Reshaping a nanobody against a DUF1798 family protein

The target is a DUF1798 family protein from Bacillaceae, or possibly one domain of it.

Target sequence: MDNHKQLRFLSLTKELRKLTKKMYDFVDIEMTKERYEERFFTEFKPFADEVHYKASEWKELAMEWVDYESPKYIYTMQITNLFDNITGMAITVCQPRARKKNVIETIKSIEYILQTIESQMHVSIEGAGTTCDRS

Starting nanobody: EVQLVESGGGLVQPGGSLRLSCAASGFTISDYSMAWFRQAPGKEREFVAESYSPNLIFYGASVVGRFTMSRDDSKNTVYLQMNSLRAEDTAVYYCAARPRLIGLTKYDYWGQGTLVTVSS

This is the structural model for those sequences.
């Protein structure tokens, strides 16, 4: 996996972590039909679209990363499961009748997996960017 | 040669149900986000629902809880089950498609529409 793709994969992983954290803001809102209608086109639909598009590019890079780098205990099935969970949760948190406790547990699971993936990339990418010869 | 063909529209009483279909040809819907829009006379086109994938569907505020979108990628077809219909649901319903991975707000393909009339 070339250095440009590794930097893009790290960037998208960080962006997805930020978007996942934003999901808590939606869970805290008591969603009424009026609030859903008011914020749908300005906030909820753009958020779900952004998560979907960024997670789609992320998934392609993550599959390549797993194939070439063979990270410890991270497999293509887990990449697919994370994609399904993050894209599905981006919609669930925006819609009426989201169950707060179950939703929060799912968001925490997504955060944990993204953090784990980033931690394995961090060693590889920092090594490439911090050589002793760069004084 | 790309076509989206809607069917299933008609006249229905308030509280009734209709099921719309949209058959796609000239492309494979599995690579696309598929959507339903509607336009009532004299009004702007309104988002109804979008299926990013078979299990990932986002509904517009005016229809959530009453309409169910589905897709069958093996039949290259999307559906809209409309329940608890109201006079306000009267419109021409359009099927639309956009590439799933491009992240654009524009839809590349549109059907000709099917008329739904909700009237007593």
């Amino acid at each position: 996996m070339d250095n440009h793709k590794q930097l893009r994969f790290l960037s998208l992983t960080k962006e997805l972590r930020k978007l996942t954290k934003k999901m808590y803001d939606f869970v805290d809102i008591e969603m009424t039909k009026e609030r859903y209608e008011e914020r749908f086109f300005t906030e909820f639909k753009p958020f779900a679209d952004e998560v979907h598009y960024k997670a789609s590019e992320w998934k392609e890079l993550a599959m390549e990363w797993v194939d070439y780098e063979s990270p410890k205990y991270i497999y293509t099935m887990q990449i697919t499961n994370l994609f399904d969970n993050i894209t599905g949760m981006a919609i669930t948190v925006c819609q009426p009748r989201a169950r707060k406790k179950n939703v929060i547990e799912t968001i925490k699971s997504i955060e944990y997996i993204l953090q784990t993936i980033e931690s394995q990339m961090h060693v590889s990418i920092e090594g490439a960017g911090t050589t002793c010869d760069r004084s | 040669e790309v076509q989206l063909v809607e069917s299933g529209g008609g006249l229905v009483q308030p509280g009734g149900s209709l099921r719309l279909s949209c058959a796609a040809s000239g492309f494979t819907i599995s690579d696309y986000s598929m959507a339903w829009f509607r336009q009532a006379p004299g009004k702007e086109r309104e988002f109804v629902a979008e299926s990013y994938s078979p299990n990932l569907i986002f509904y517009g505020a005016s229809v959530v809880g009453r309409f169910t979108m589905s897709r069958d990628d093996s039949k290259n077809t999307v559906y809209l089950q409309m329940n608890s219909l109201r006079a306000e649901d009267t419109a021409v319903y359009y099927c639309a498609a956009r590439p799933r991975l491009i992240g654009l707000t524009k839809y590349d393909y549109w059907g000709q529409g099917t008329l739904v009339t909700v009237s007593s």

The target's mostly helical site combines hydrophobic residues such as Tyr36, Phe40, Phe41 and Ile91 with polar ones such as Lys45, Asp49 and His52. Numbering runs sequentially along each chain, without an antibody scheme. All structures here are modelled, so every effect on binding is a prediction rather than a measurement. Each variant makes swaps in the template, the best nanobody so far.

Q: CDR2 residue Phe58 nestles among the target's Tyr36, Phe40, Phe44, Lys45, Ala48, Ile91, Cys94 and Gln95. Should F58W be considered a downgrade?

A: Yes, a large predicted downgrade. No reliable pose emerges, probably because this enclosed space cannot take the larger indole ring.

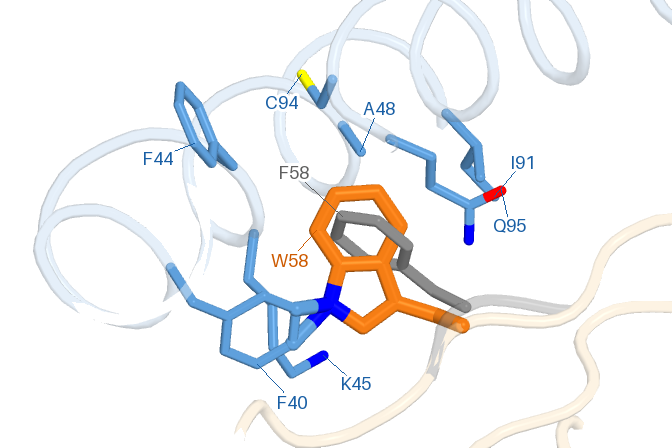
F58W near target Phe40, Phe44 and Ile91, with the old side chain gray, the new one orange and target residues blue. The close-ups each come from a single predicted structure, whose polar contacts are dashed; the text follows the consensus of the predictions, so the two can differ.

Q: Leu56, in CDR2, rests against the target's His52, Thr87 and Ile91. I'm deciding whether to order L56I. Should it bind better or worse?

A: Worse; predicted binding drops sharply, and the docking becomes uncertain. Isoleucine branches closer to the backbone, which may be awkward in tight quarters.

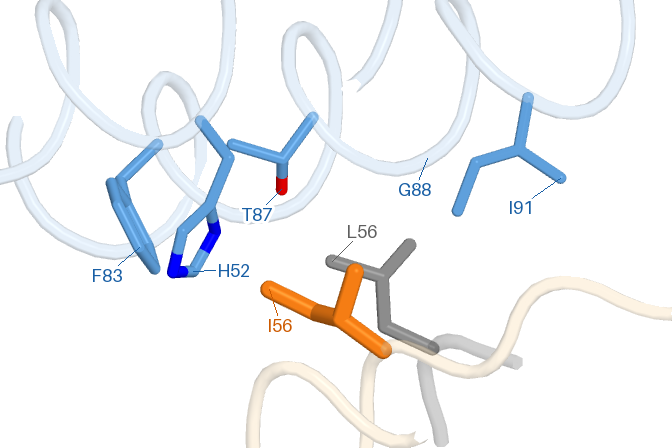
L56I with target His52, Thr87 and Ile91.

Q: Tyr52, in CDR2, hydrogen-bonds to the target's Lys45 and Asp49 and lies against its His52 and Ile91; Leu56 shares those last two partners. Does Y52G/L56D gain or lose affinity?

A: It loses much of its predicted affinity and has no dependable pose. Deleting the ring or placing a charge by target Ile91 could each be responsible.

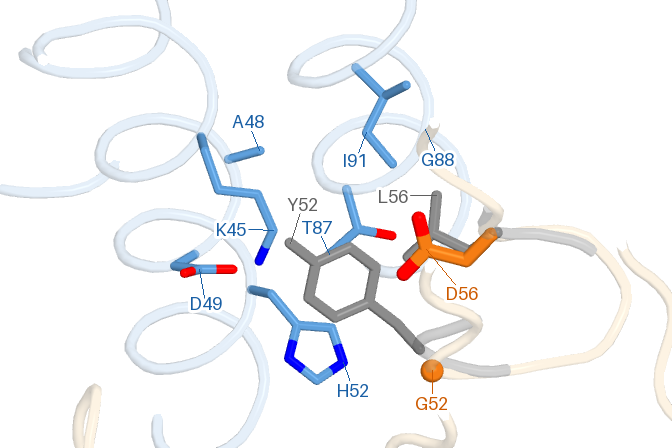
Y52G/L56D laid onto the template's pose, with target Lys45, Asp49, His52 and Ile91.

Q: Glu50, in CDR2, forms a salt bridge with target Lys45 but also sits near target Asp49. Is E50R a downgrade?

A: Yes, a severe one in the prediction, with no convincing complex. Arginine might suit Asp49, but trading the Lys45 bridge for repulsion and extra bulk likely costs more.

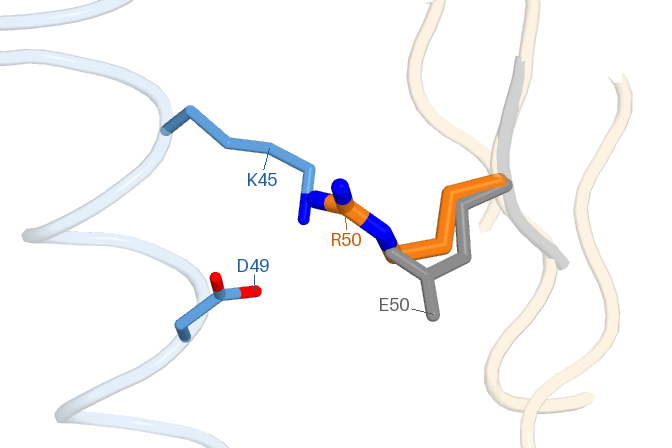
E50R laid onto the template's pose, with target Lys45 and Asp49.

Q: Y52F keeps the ring of Tyr52 but removes the hydroxyl directed at target Lys45 and Asp49. Would you expect better or worse binding?

A: Worse; modelled binding falls steeply, and no pose is trustworthy. Losing one oxygen is enough, suggesting that the hydrogen bonds are central.

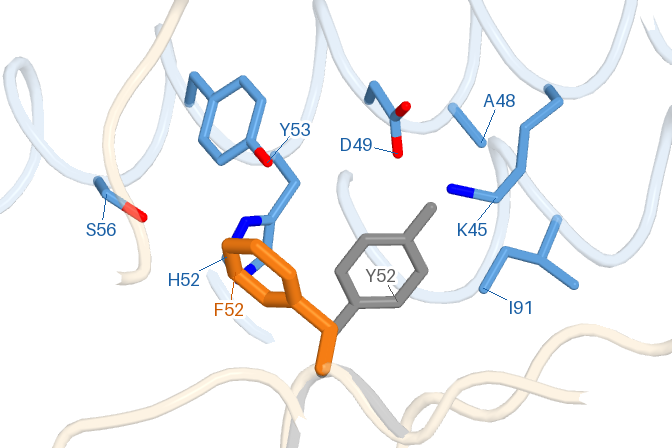
Y52F laid onto the template's pose, with target Lys45, Asp49 and His52.

Q: Phe58 fills the space by target Phe40 and Ile91, while Leu101, in CDR3, touches target Ser56. Explain whether F58I/L101F gains or loses affinity.

A: It gains predicted affinity and becomes the template. Ile58 keeps fewer partners, target Phe40, Lys45 and Ile91, while Phe101 still meets target Ser56. The binder's Tyr52 now also reaches target Ala48. A smaller residue 58 may let CDR2 settle closer, but neither swap can be credited alone.

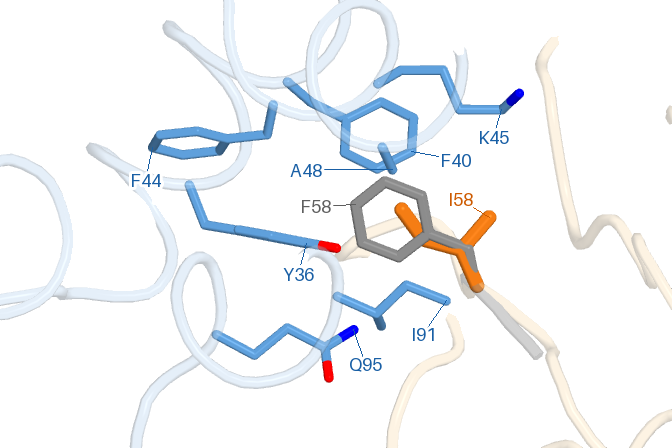
F58I with target Phe40, Lys45 and Ile91.

Q: Tyr52 now lies against target Ala48 while still bonding to Lys45 and Asp49. Does Y52H count as a downgrade?

A: Yes, a major computed downgrade, without a credible pose. Histidine can form hydrogen bonds, but is probably too short to make these.

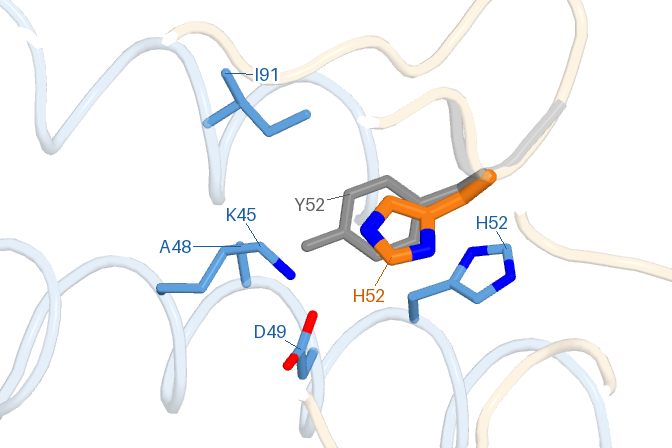
Y52H laid onto the template's pose, with target Lys45, Ala48 and Asp49.

Q: Y52L/G103D replaces that same tyrosine and a CDR3 glycine that grazes target Tyr53. Before I order it, should it bind better or worse?

A: Far worse, the prediction says, and its placement is unclear. Leucine's lack of a hydroxyl could explain this, leaving the effect of Asp103 unknown.

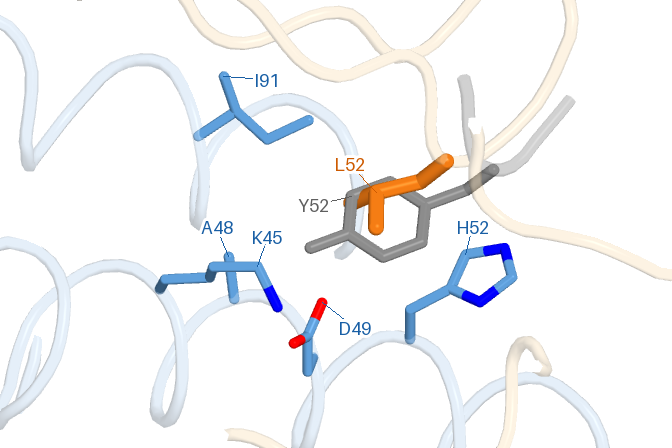
Y52L with target Lys45, Asp49 and His52.

Q: In this template, Leu56 leans on target Thr87 and Ile91. Does L56S gain or lose affinity?

A: It gains affinity in the model and is carried forward. Ser56 only brushes the target's His52, Thr87, Gly88 and Ile91. Given the isoleucine result, a small polar group may fit this spot more easily than a branched hydrophobe.

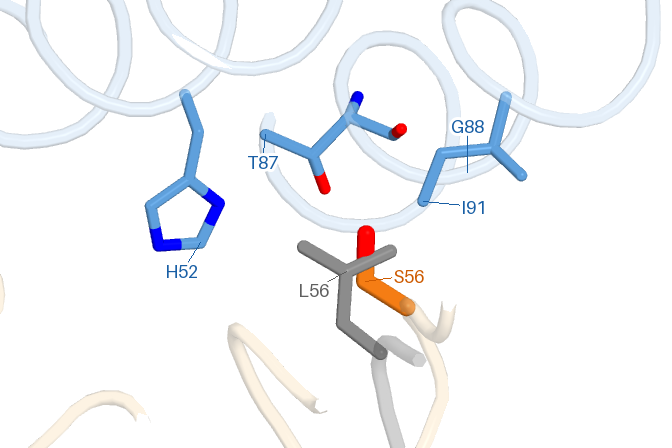
L56S with target His52, Thr87, Gly88 and Ile91.

Q: Arg100, in CDR3, makes only glancing contact with the target's His52 and Ser56. Should we regard R100L as a downgrade?

A: No, a predicted upgrade, and the new template. Leu100 just skims target Tyr53, while the binder's Ser56 now presses on target His52. Removing a long, unpaired charge may help the loops seat, since leucine itself adds little contact.

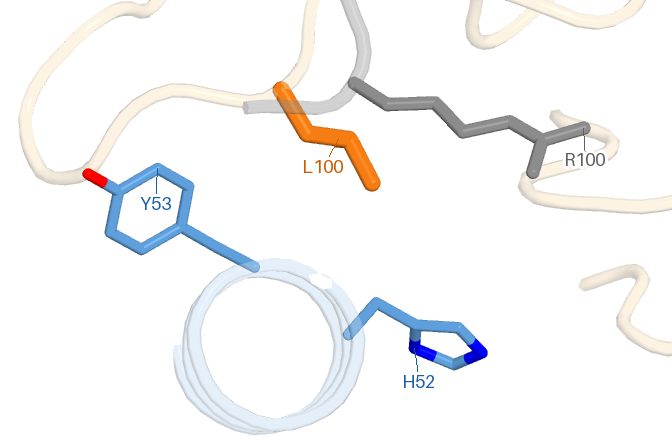
R100L with target His52 and Tyr53, the old binder laid onto the new pose.

Q: Leu104, in CDR3, has no lasting contact with the target. If I order L104D, should I expect better or worse binding?

A: Neither; predicted binding is about the same, so the template stays. Asp104 also finds no steady partner, which likely explains the tolerance. Binder Ser56 loses its packing on target His52 without evident cost.

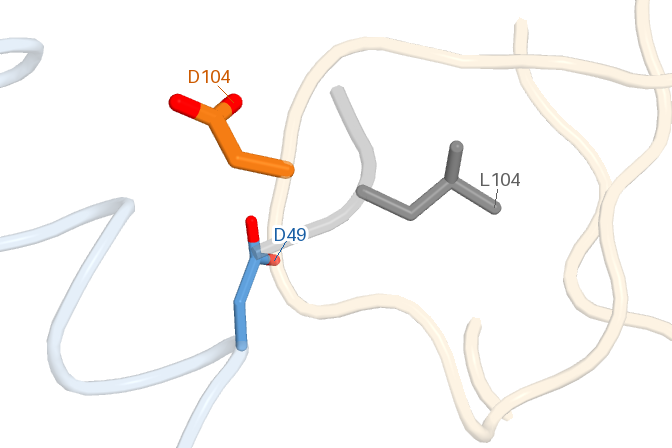
L104D with target Asp49.

Q: Y52S exchanges Tyr52, still bonded to target Lys45 and Asp49, for a smaller hydroxyl-bearing residue. Is affinity gained or lost?

A: Predicted affinity is lost by a wide margin, along with any reliable pose. The hydroxyl apparently needs the ring to carry it to its partners.

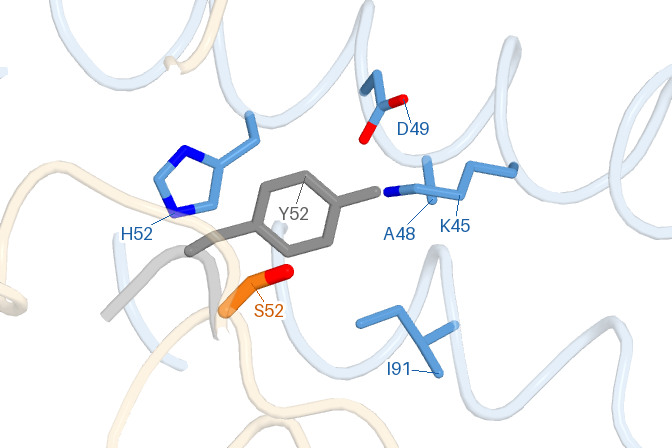
Y52S with target Lys45, Asp49 and Ile91.

Q: Ile102, in CDR3, lightly touches target Tyr53. Would I102S be a downgrade?

A: No, essentially a lateral move in the model, and it is not kept. Serine makes the same faint contact, so hydrophobic bulk seems unimportant here.

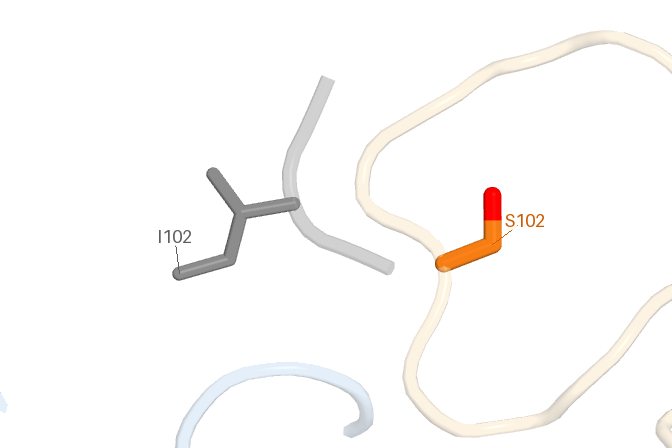
I102S, with the old binder laid onto the new pose and no target residue near enough to draw.

Q: I102L instead puts an isomer in place of Ile102, at the fringe of target Tyr53. Should it bind better or worse?

A: Neither; expected binding is about equal, and the template stands. Leu102 holds no steady contact, consistent with a peripheral position.

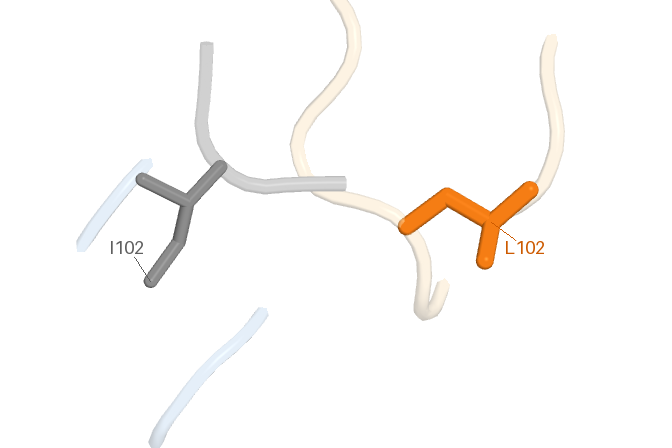
I102L, with the old binder laid onto the new pose and no target residue within drawing range.

Q: Ile102 grazes target Tyr53, and neighbouring Gly103 now has no stable partner. Explain whether I102S/G103P gains or loses affinity.

A: It loses a great deal of predicted affinity. The nanobody docks differently, with the Ser102 backbone hydrogen-bonded to target Tyr36 and Pro103 against target Phe40 and Phe41. Since I102S alone is neutral, proline is the likely cause, perhaps by restricting the shape of CDR3.

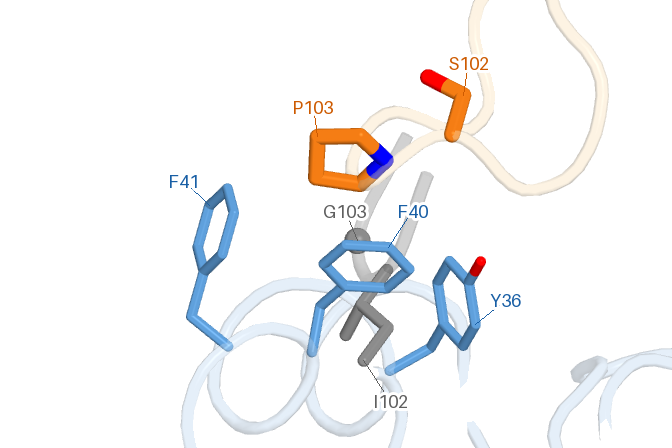
I102S/G103P with target Tyr36, Phe40 and Phe41, the old binder laid onto the new pose.

The best design carries L56S/F58I/R100L/L101F. It has a confidently modelled interface and is predicted to bind far better than the start.

Final sequence: EVQLVESGGGLVQPGGSLRLSCAASGFTISDYSMAWFRQAPGKEREFVAESYSPNSIIYGASVVGRFTMSRDDSKNTVYLQMNSLRAEDTAVYYCAARPLFIGLTKYDYWGQGTLVTVSS

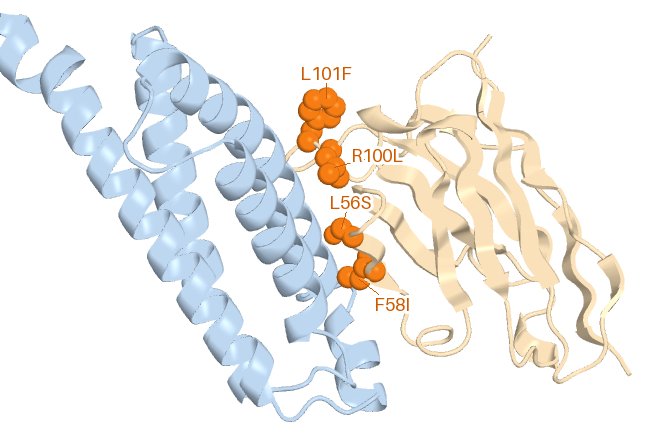
The final complex, target pale blue and binder pale orange, with changed side chains as orange spheres.

The predictions favor a binder centred on the target's Lys45 and Asp49. Binder Tyr52 hydrogen-bonds to both, Glu50 pairs with Lys45, and Arg98, never varied, pairs with Asp49. Also unvaried are Phe47, covering target Phe40 and Phe41, and Tyr59 and Ala61, meeting target Tyr36.

Around that core, the models prefer a small polar residue at binder position 56, where serine ends up hydrogen-bonded to target His52, and leucine over arginine at 100. A moderate hydrophobe at 58 works alongside Phe101, which finishes against target Tyr53, while 102 and 104 look tolerant. They disfavor replacing Tyr52, reversing the charge at 50, isoleucine at 56, tryptophan at 58 and probably proline at 103.